Designing a nanobody against an HNH endonuclease from Turneriella parva

The target is an HNH endonuclease from Turneriella parva, and the sequence used here may be one domain of the protein.

Target sequence: MFYSLMGSGDSYKFTAKDFYTLLDKQQYRCRLSGRELTPENTDGEHILPLELGGQHQPENICLVVRDVARLKRHLTEQAVVELCYDILKNRGLEFDFNVSKVS

The binder is a nanobody, the single variable domain of a heavy-chain antibody, numbered sequentially along its chain.

Starting nanobody: QVQLQESGGGLVQAGGSLRLSCAASGRTFSIEDMGWFRQAPGKEREFVAAIDIDDGETNYADSVKGRFTISRDNAKNTVYLQMNSLKPEDTAVYYCAAFIYSGGRFFRPYWGQGTQVTVSS

The site on the target includes a helix bearing Ala16, Lys17, Phe19 and Tyr20, the preceding loop from Lys13 to Thr15, and a strand from Thr42 to His46, with His56 and Ile61 nearby. The nanobody meets it with its three CDR loops and part of its framework. All structures and effects on binding described here come from computer prediction, not from laboratory measurement. Each round edits the nanobody and compares the variant with the running best, which is initially the starting design.

Round 1. What happens when CDR3 receives F99Y and F107M?

Result: The variant comes out behind in the prediction and is dropped. Binder Phe99 rests against target Ala16 and Phe19. Binder Phe107 lies among target Phe14, Gly44, His56 and Ile61, and its backbone hydrogen-bonds to that of Gly44. The edits add a hydroxyl to one ring and replace the other with a flexible chain. Either might disturb this largely nonpolar contact, but the variant cannot be placed reliably on the target.

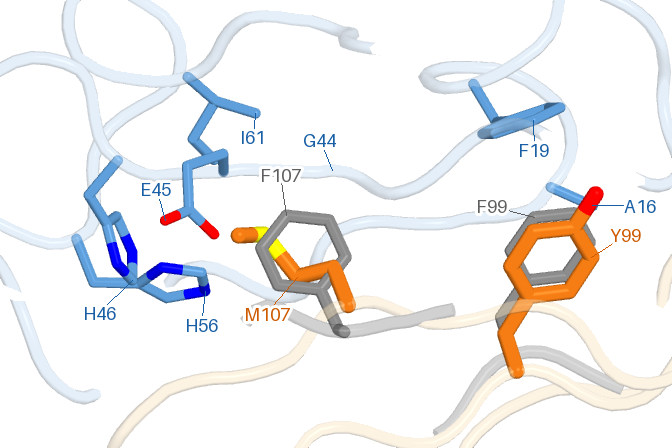
F107M and F99Y near target Ala16, Phe19, Gly44 and Ile61, with old side chains in gray, new ones in orange and target residues in blue. Throughout, dashed lines are the polar contacts of just the one model drawn; the text counts only contacts that most of the models share.

Round 2. How does D54H in CDR2 fare together with F99I and F107R?

Result: The predicted effect is negative, and the starting design stays. Binder Asp54 forms a salt bridge with target Lys13, which histidine cannot reproduce. The other edits remove both rings examined in round 1 and bring a charge toward nonpolar surface. Any of these could contribute, and no dependable binding geometry emerges to distinguish them.

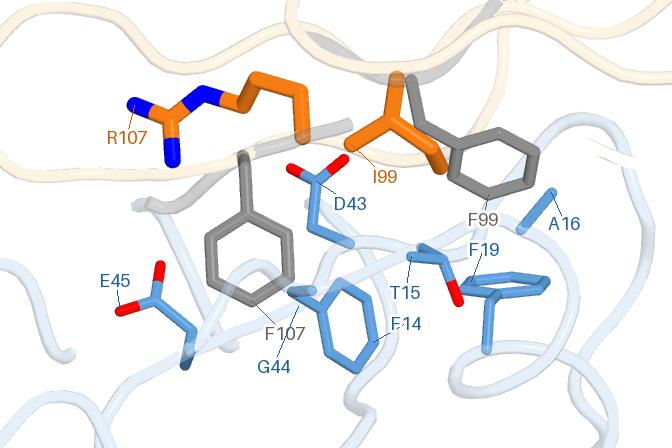
F107R and F99I near target Phe14, Ala16, Phe19 and Gly44.

Round 3. What does F106Y do alone?

Result: The variant comes out about level in the prediction and is not kept. Binder Phe106 leans against target Asp43 and Glu45, whereas the tyrosine finds no lasting partner. This suggests that a ring gains little from lying beside these acidic residues.

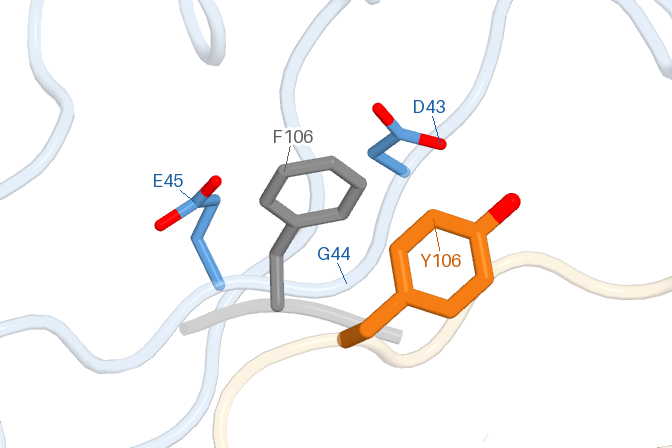
F106Y beside target Asp43, Gly44 and Glu45.

Round 4. What follows from pairing F107I with R108D?

Result: The pair is expected to reduce affinity and is set aside. Binder Arg108 has mixed surroundings, forming a salt bridge with target Asp43 while sitting close to the like-charged target Arg66. Aspartate would turn that bridge into a repulsion, and isoleucine removes the ring at binder position 107. The variant's placement is too uncertain to confirm either explanation.

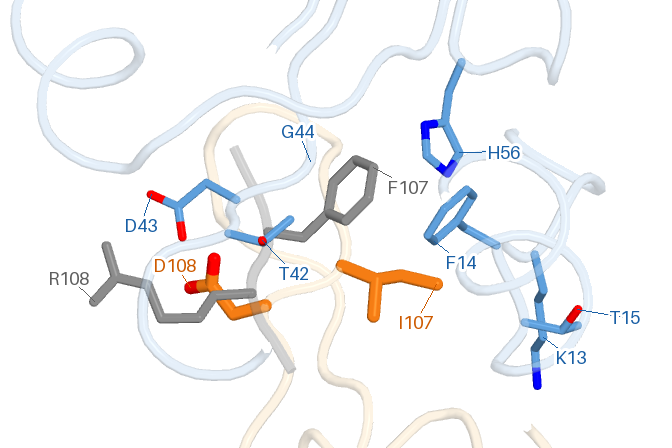
F107I and R108D, laid onto the earlier design's pose, near target Phe14, Asp43, Gly44 and His56.

Round 5. How does the design respond to E32Y in CDR1 and A50I in CDR2?

Result: It comes out behind in the prediction, so neither edit is retained. Binder Glu32 lies against target Lys13, and binder Ala50 only grazes target Ala16. Tyrosine removes a negative charge near the lysine, while isoleucine may crowd the helix. Both ideas remain guesses, since the model finds no convincing arrangement for the complex.

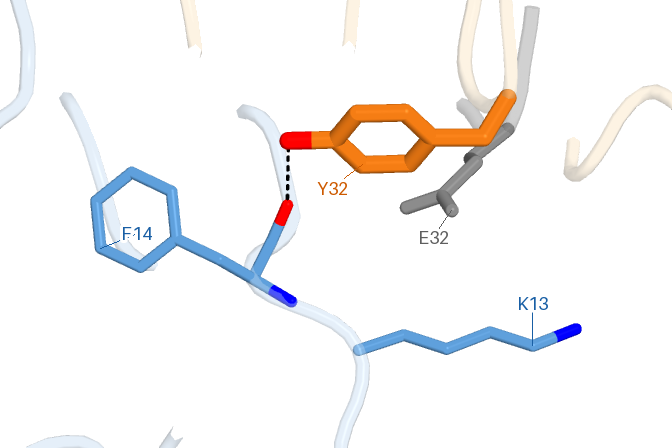
E32Y beside target Lys13 and Phe14.

Round 6. What about F99V with R108K?

Result: The predicted effect is negative, leaving the running best unchanged. Valine has less reach than binder Phe99 toward target Ala16 and Phe19. Lysine keeps the charge of binder Arg108 but offers target Asp43 a different hydrogen-bonding geometry. Again the complex is not modelled with confidence, and the two effects cannot be separated.

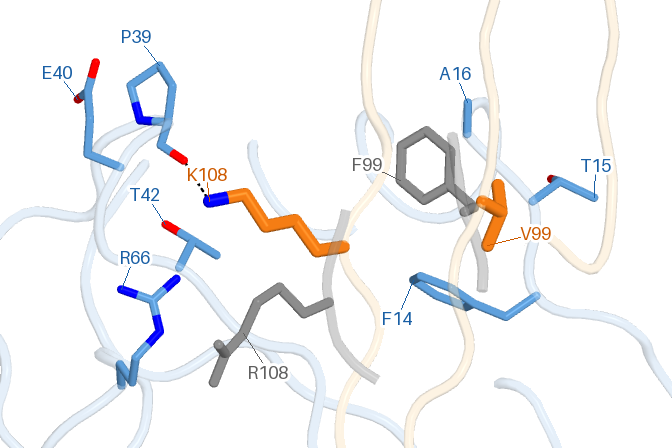
R108K and F99V near target Ala16, Thr42 and Arg66.

Round 7. What comes of the adjacent edits F106T and F107Y?

Result: Together they are expected to enhance affinity, and the variant becomes the running best. Binder Thr106 still touches target Asp43 and now hydrogen-bonds to Glu45, which phenylalanine's side chain could not do. Binder Tyr107 keeps target Phe14 and the backbone bond to Gly44, trades His56 and Ile61 for Thr15 and Phe19, and hydrogen-bonds to the backbone of Ala16.

The nanobody also shifts, separating binder Asp54 from target Lys13, binder Tyr101 from target His56, and binder Arg105 from target His74. The added hydrogen bonds plausibly outweigh these losses, though the credit belongs to the pair.

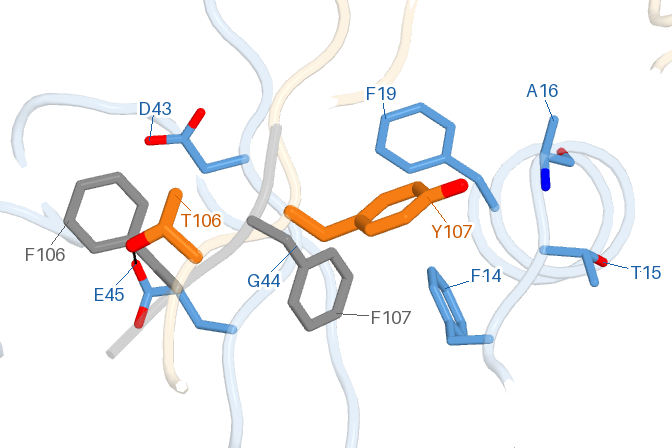
F107Y and F106T among target Phe14, Ala16, Phe19, Asp43 and Glu45.

Round 8. How do D33S, N59Q and Y107S act together?

Result: This combination comes out behind in the prediction and is discarded. Binder Ser33 hydrogen-bonds to the backbone of target Phe14, where Asp33 bonded to that of Ala16. Binder Gln59 keeps the contact Asn59 had with target Lys17 and adds a hydrogen bond to Thr15. Binder Ser107, however, retains only target Phe14 from tyrosine's partners, and binder Thr106 swaps target Asp43 and Glu45 for a bond to the Gly44 backbone. Losing the ring is a likely cost, apparently not repaid even by the return of the salt bridge from binder Asp54 to target Lys13.

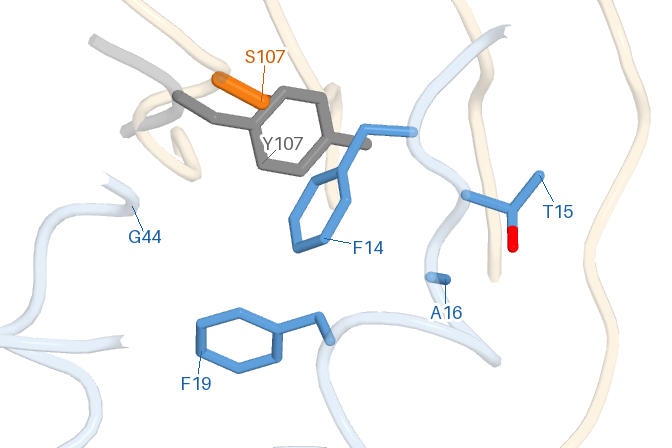
Y107S near target Phe14, Thr15, Ala16, Phe19 and Gly44.

Round 9. What is the effect of Y101W with R105H?

Result: The predicted effect is roughly neutral, and the round 7 design remains the running best. Binder Tyr101 touches target His46, and the larger tryptophan also reaches His56. Binder Arg105 lies along target Glu45 and Arg73 and forms a salt bridge with Glu51, whereas histidine merely brushes Gly44, Glu45 and His46. A gain at one position might be cancelling a loss at the other, or both might matter little.

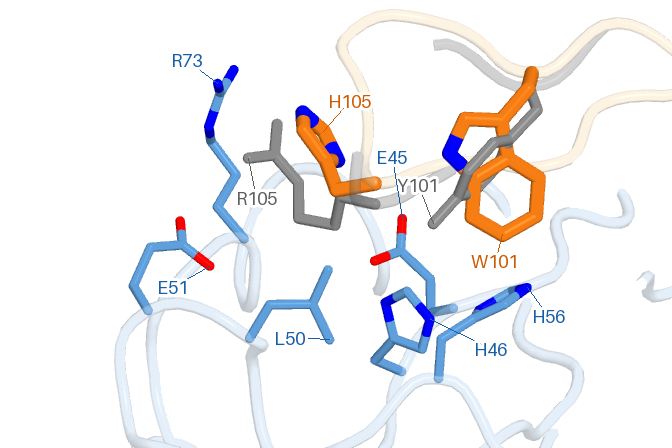
R105H and Y101W near target Glu45, His46, Glu51, His56 and Arg73.

Round 10. And what does Y101W do by itself?

Result: It is expected to leave affinity about the same and is not adopted. Binder Trp101 adds target Phe2 and His56 to the existing His46 contact. The contacts do not explain why this wider reach brings no benefit.

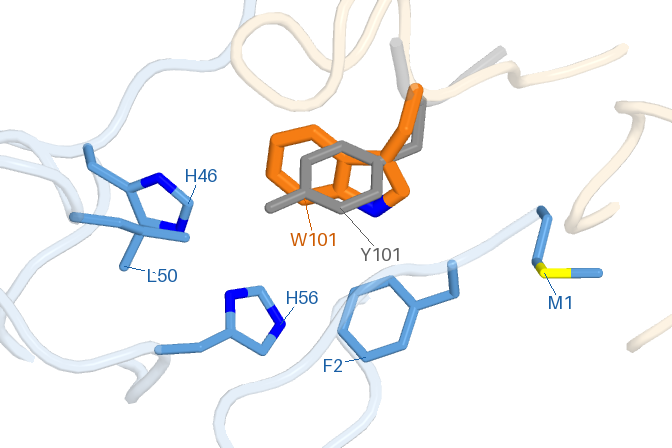
Y101W near target Phe2, His46 and His56.

Round 11. What happens when R105H is paired with D33E in CDR1?

Result: The variant comes out ahead in the prediction and takes over as the running best. Binder Glu33 preserves the hydrogen bond to the target Ala16 backbone, and its longer chain also lies against Thr15 and Ala16. Binder His105 replaces the salt bridge to target Glu51 with a hydrogen bond and moves from Glu45 and Arg73 to His74. The backbone of binder Tyr60 gains a hydrogen bond to target Lys17. A closer fit at the helix and less positive charge beside target Arg73 could both help, but neither edit is tested alone.

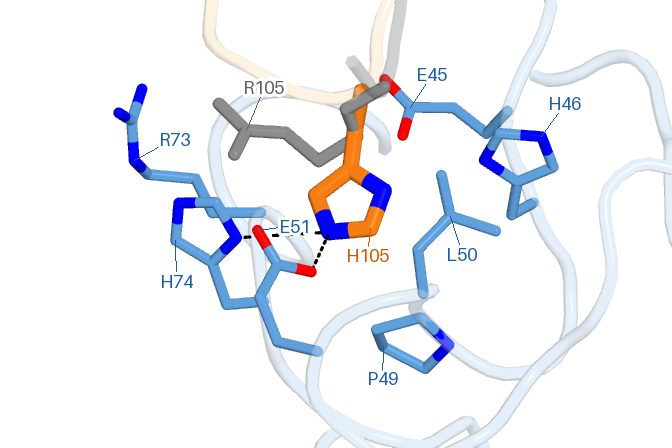
R105H near target Glu45, Glu51, Arg73 and His74.

Round 12. How does Y101W behave in this background?

Result: Here the predicted effect is positive, and Trp101 is carried forward. In the running best, binder Tyr101 has no persistent contact with the target. Tryptophan spans target Tyr3, His46 and His56, a cluster of rings suited to its broad, flat surface. Since the same edit was neutral in round 10, its value appears to depend on how the residues at binder positions 33 and 105 seat the loops.

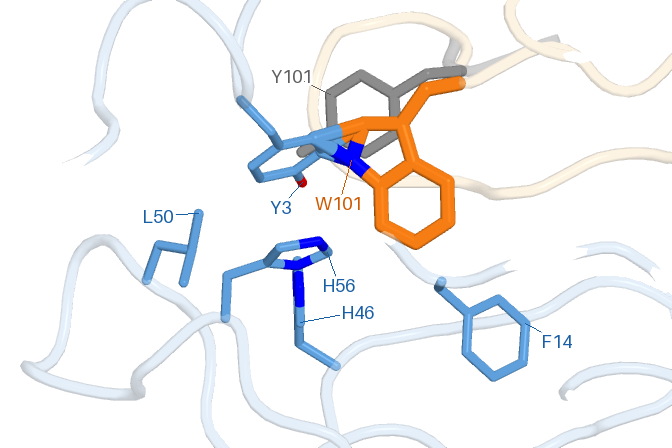
Y101W among target Tyr3, Phe14, His46 and His56.

Round 13. Where do H105R and Y107I take the design?

Result: The variant comes out far behind in the prediction and is rejected. Binder Arg105 restores the salt bridge to target Glu51. Binder Ile107 keeps target Phe14 and the backbone bond to Gly44, but exchanges Phe19 for Ile61. Binder Tyr60 also loses its bond to target Lys17. The size of the drop may reflect a looser hold on the helix without tyrosine's ring, although arginine could share the responsibility.

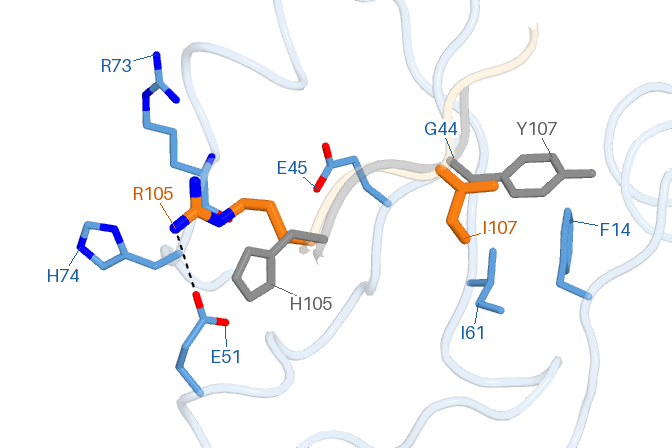
Y107I and H105R near target Phe14, Gly44, Glu51 and Ile61.

Round 14. What do F29D and E32I in CDR1 do alongside R108I?

Result: The three are expected to enhance affinity, and all enter the running best. Binder positions 29 and 32 have no stable target contact before or after these edits, so any role they play is unexplained. Binder Ile108 gives up the salt bridge and only skims target Asp43, but it also removes a positive charge from beside target Arg66 and Arg70. That relief may be worth more than the bridge. Elsewhere, binder Glu57 gains a salt bridge to target Lys13, binder Trp101 reaches target Phe14, and binder Thr106 settles against target Glu45.

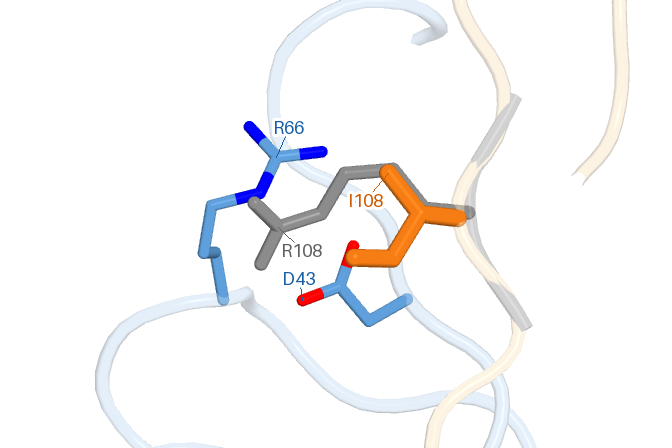
R108I beside target Asp43 and Arg66.

Round 15. How does CDR3 respond to W101L, H105R and I108R?

Result: The predicted effect is negative, so the round 14 design stands. Binder Trp101 covers target Tyr3, Phe14, His46, His56 and Ile61, whereas leucine touches only Phe2. Binder Arg105 and Arg108 recover their salt bridges to target Glu51 and Asp43, but the first lies against target Arg73 and the second near Arg66 and Arg70. The bridges seem insufficient to offset the lost aromatic surface and the nearby like charges.

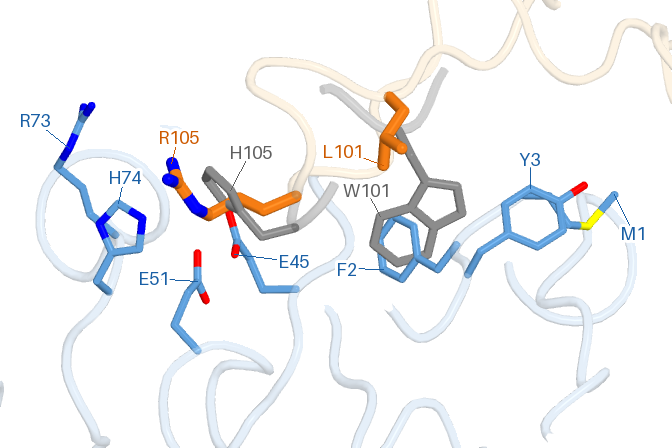
H105R and W101L near target Phe2, Tyr3, Glu51, Arg73 and His74.

Round 16. What do A50S and G104A bring?

Result: They are expected to reduce affinity and are not kept. Binder Ser50, like alanine, scarcely meets target Ala16. Binder Gly104 lightly touches target Phe2, His46 and Leu50, while alanine presses against Phe2 and makes a backbone hydrogen bond to His46. Meanwhile binder Phe99 loses target Phe19, and binder His105 loses target His74. The added methyl may reshape CDR3 at the expense of these contacts, but the serine cannot be ruled out.

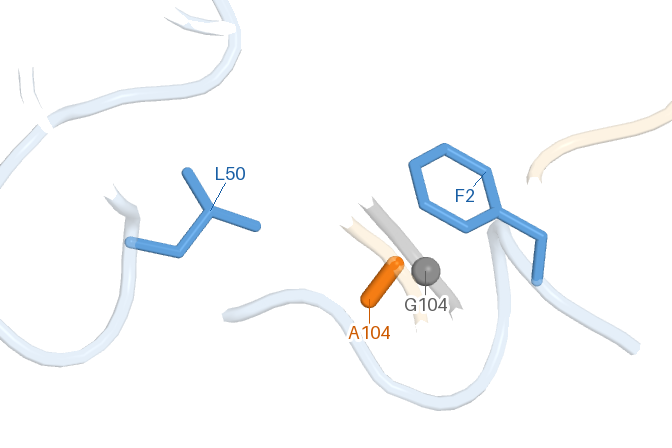
G104A near target Phe2 and Leu50.

The best design overall is the one from round 14, carrying F29D, E32I, D33E, Y101W, R105H, F106T, F107Y and R108I. It comes out far ahead of the starting design in the prediction, and its interface is modelled with confidence.

Final nanobody: QVQLQESGGGLVQAGGSLRLSCAASGRTDSIIEMGWFRQAPGKEREFVAAIDIDDGETNYADSVKGRFTISRDNAKNTVYLQMNSLKPEDTAVYYCAAFIWSGGHTYIPYWGQGTQVTVSS

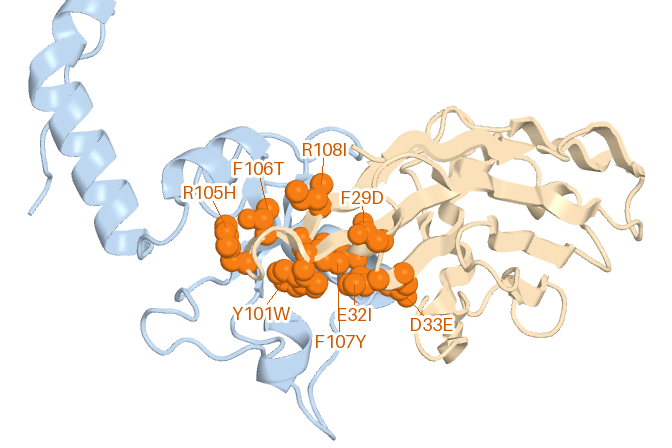
The whole final complex, with the target in pale blue, the binder in pale orange and side chains that differ from the start as orange spheres.

What does this target want from a binder? The predictions favor an aromatic core in CDR3. Binder Tyr107 lies against target Phe14 and Phe19 while bonding backbone to backbone with Gly44. Binder Phe99 covers target Ala16 and Phe19, and binder Trp101 fills the area around target Tyr3, His46 and His56. Of the retained edits, only the tryptophan shows a benefit on its own, and that depends on the surrounding design.

Around this core, the predictions favor a small hydrogen-bonding side chain at binder position 106 for target Glu45, glutamate at 33 for the target Ala16 backbone, histidine at 105 and an uncharged residue at 108. Binder Asp52, Asp55 and Glu57 supply negative charge for target Lys13. The framework, never edited, also contributes: binder Phe37 and Phe47 rest on the target helix at Ala16 and Tyr20, binder Arg45 pairs with target Glu40, and binder Trp111 holds target Pro39.

The predictions argue against non-aromatic replacements at binder positions 99, 101 and 107, and against arginine at 105 or 108, where a salt bridge can come with positively charged neighbors. They also suggest leaving binder Ala50 and Gly104 as they are. These cautions all rest on edits made in combination.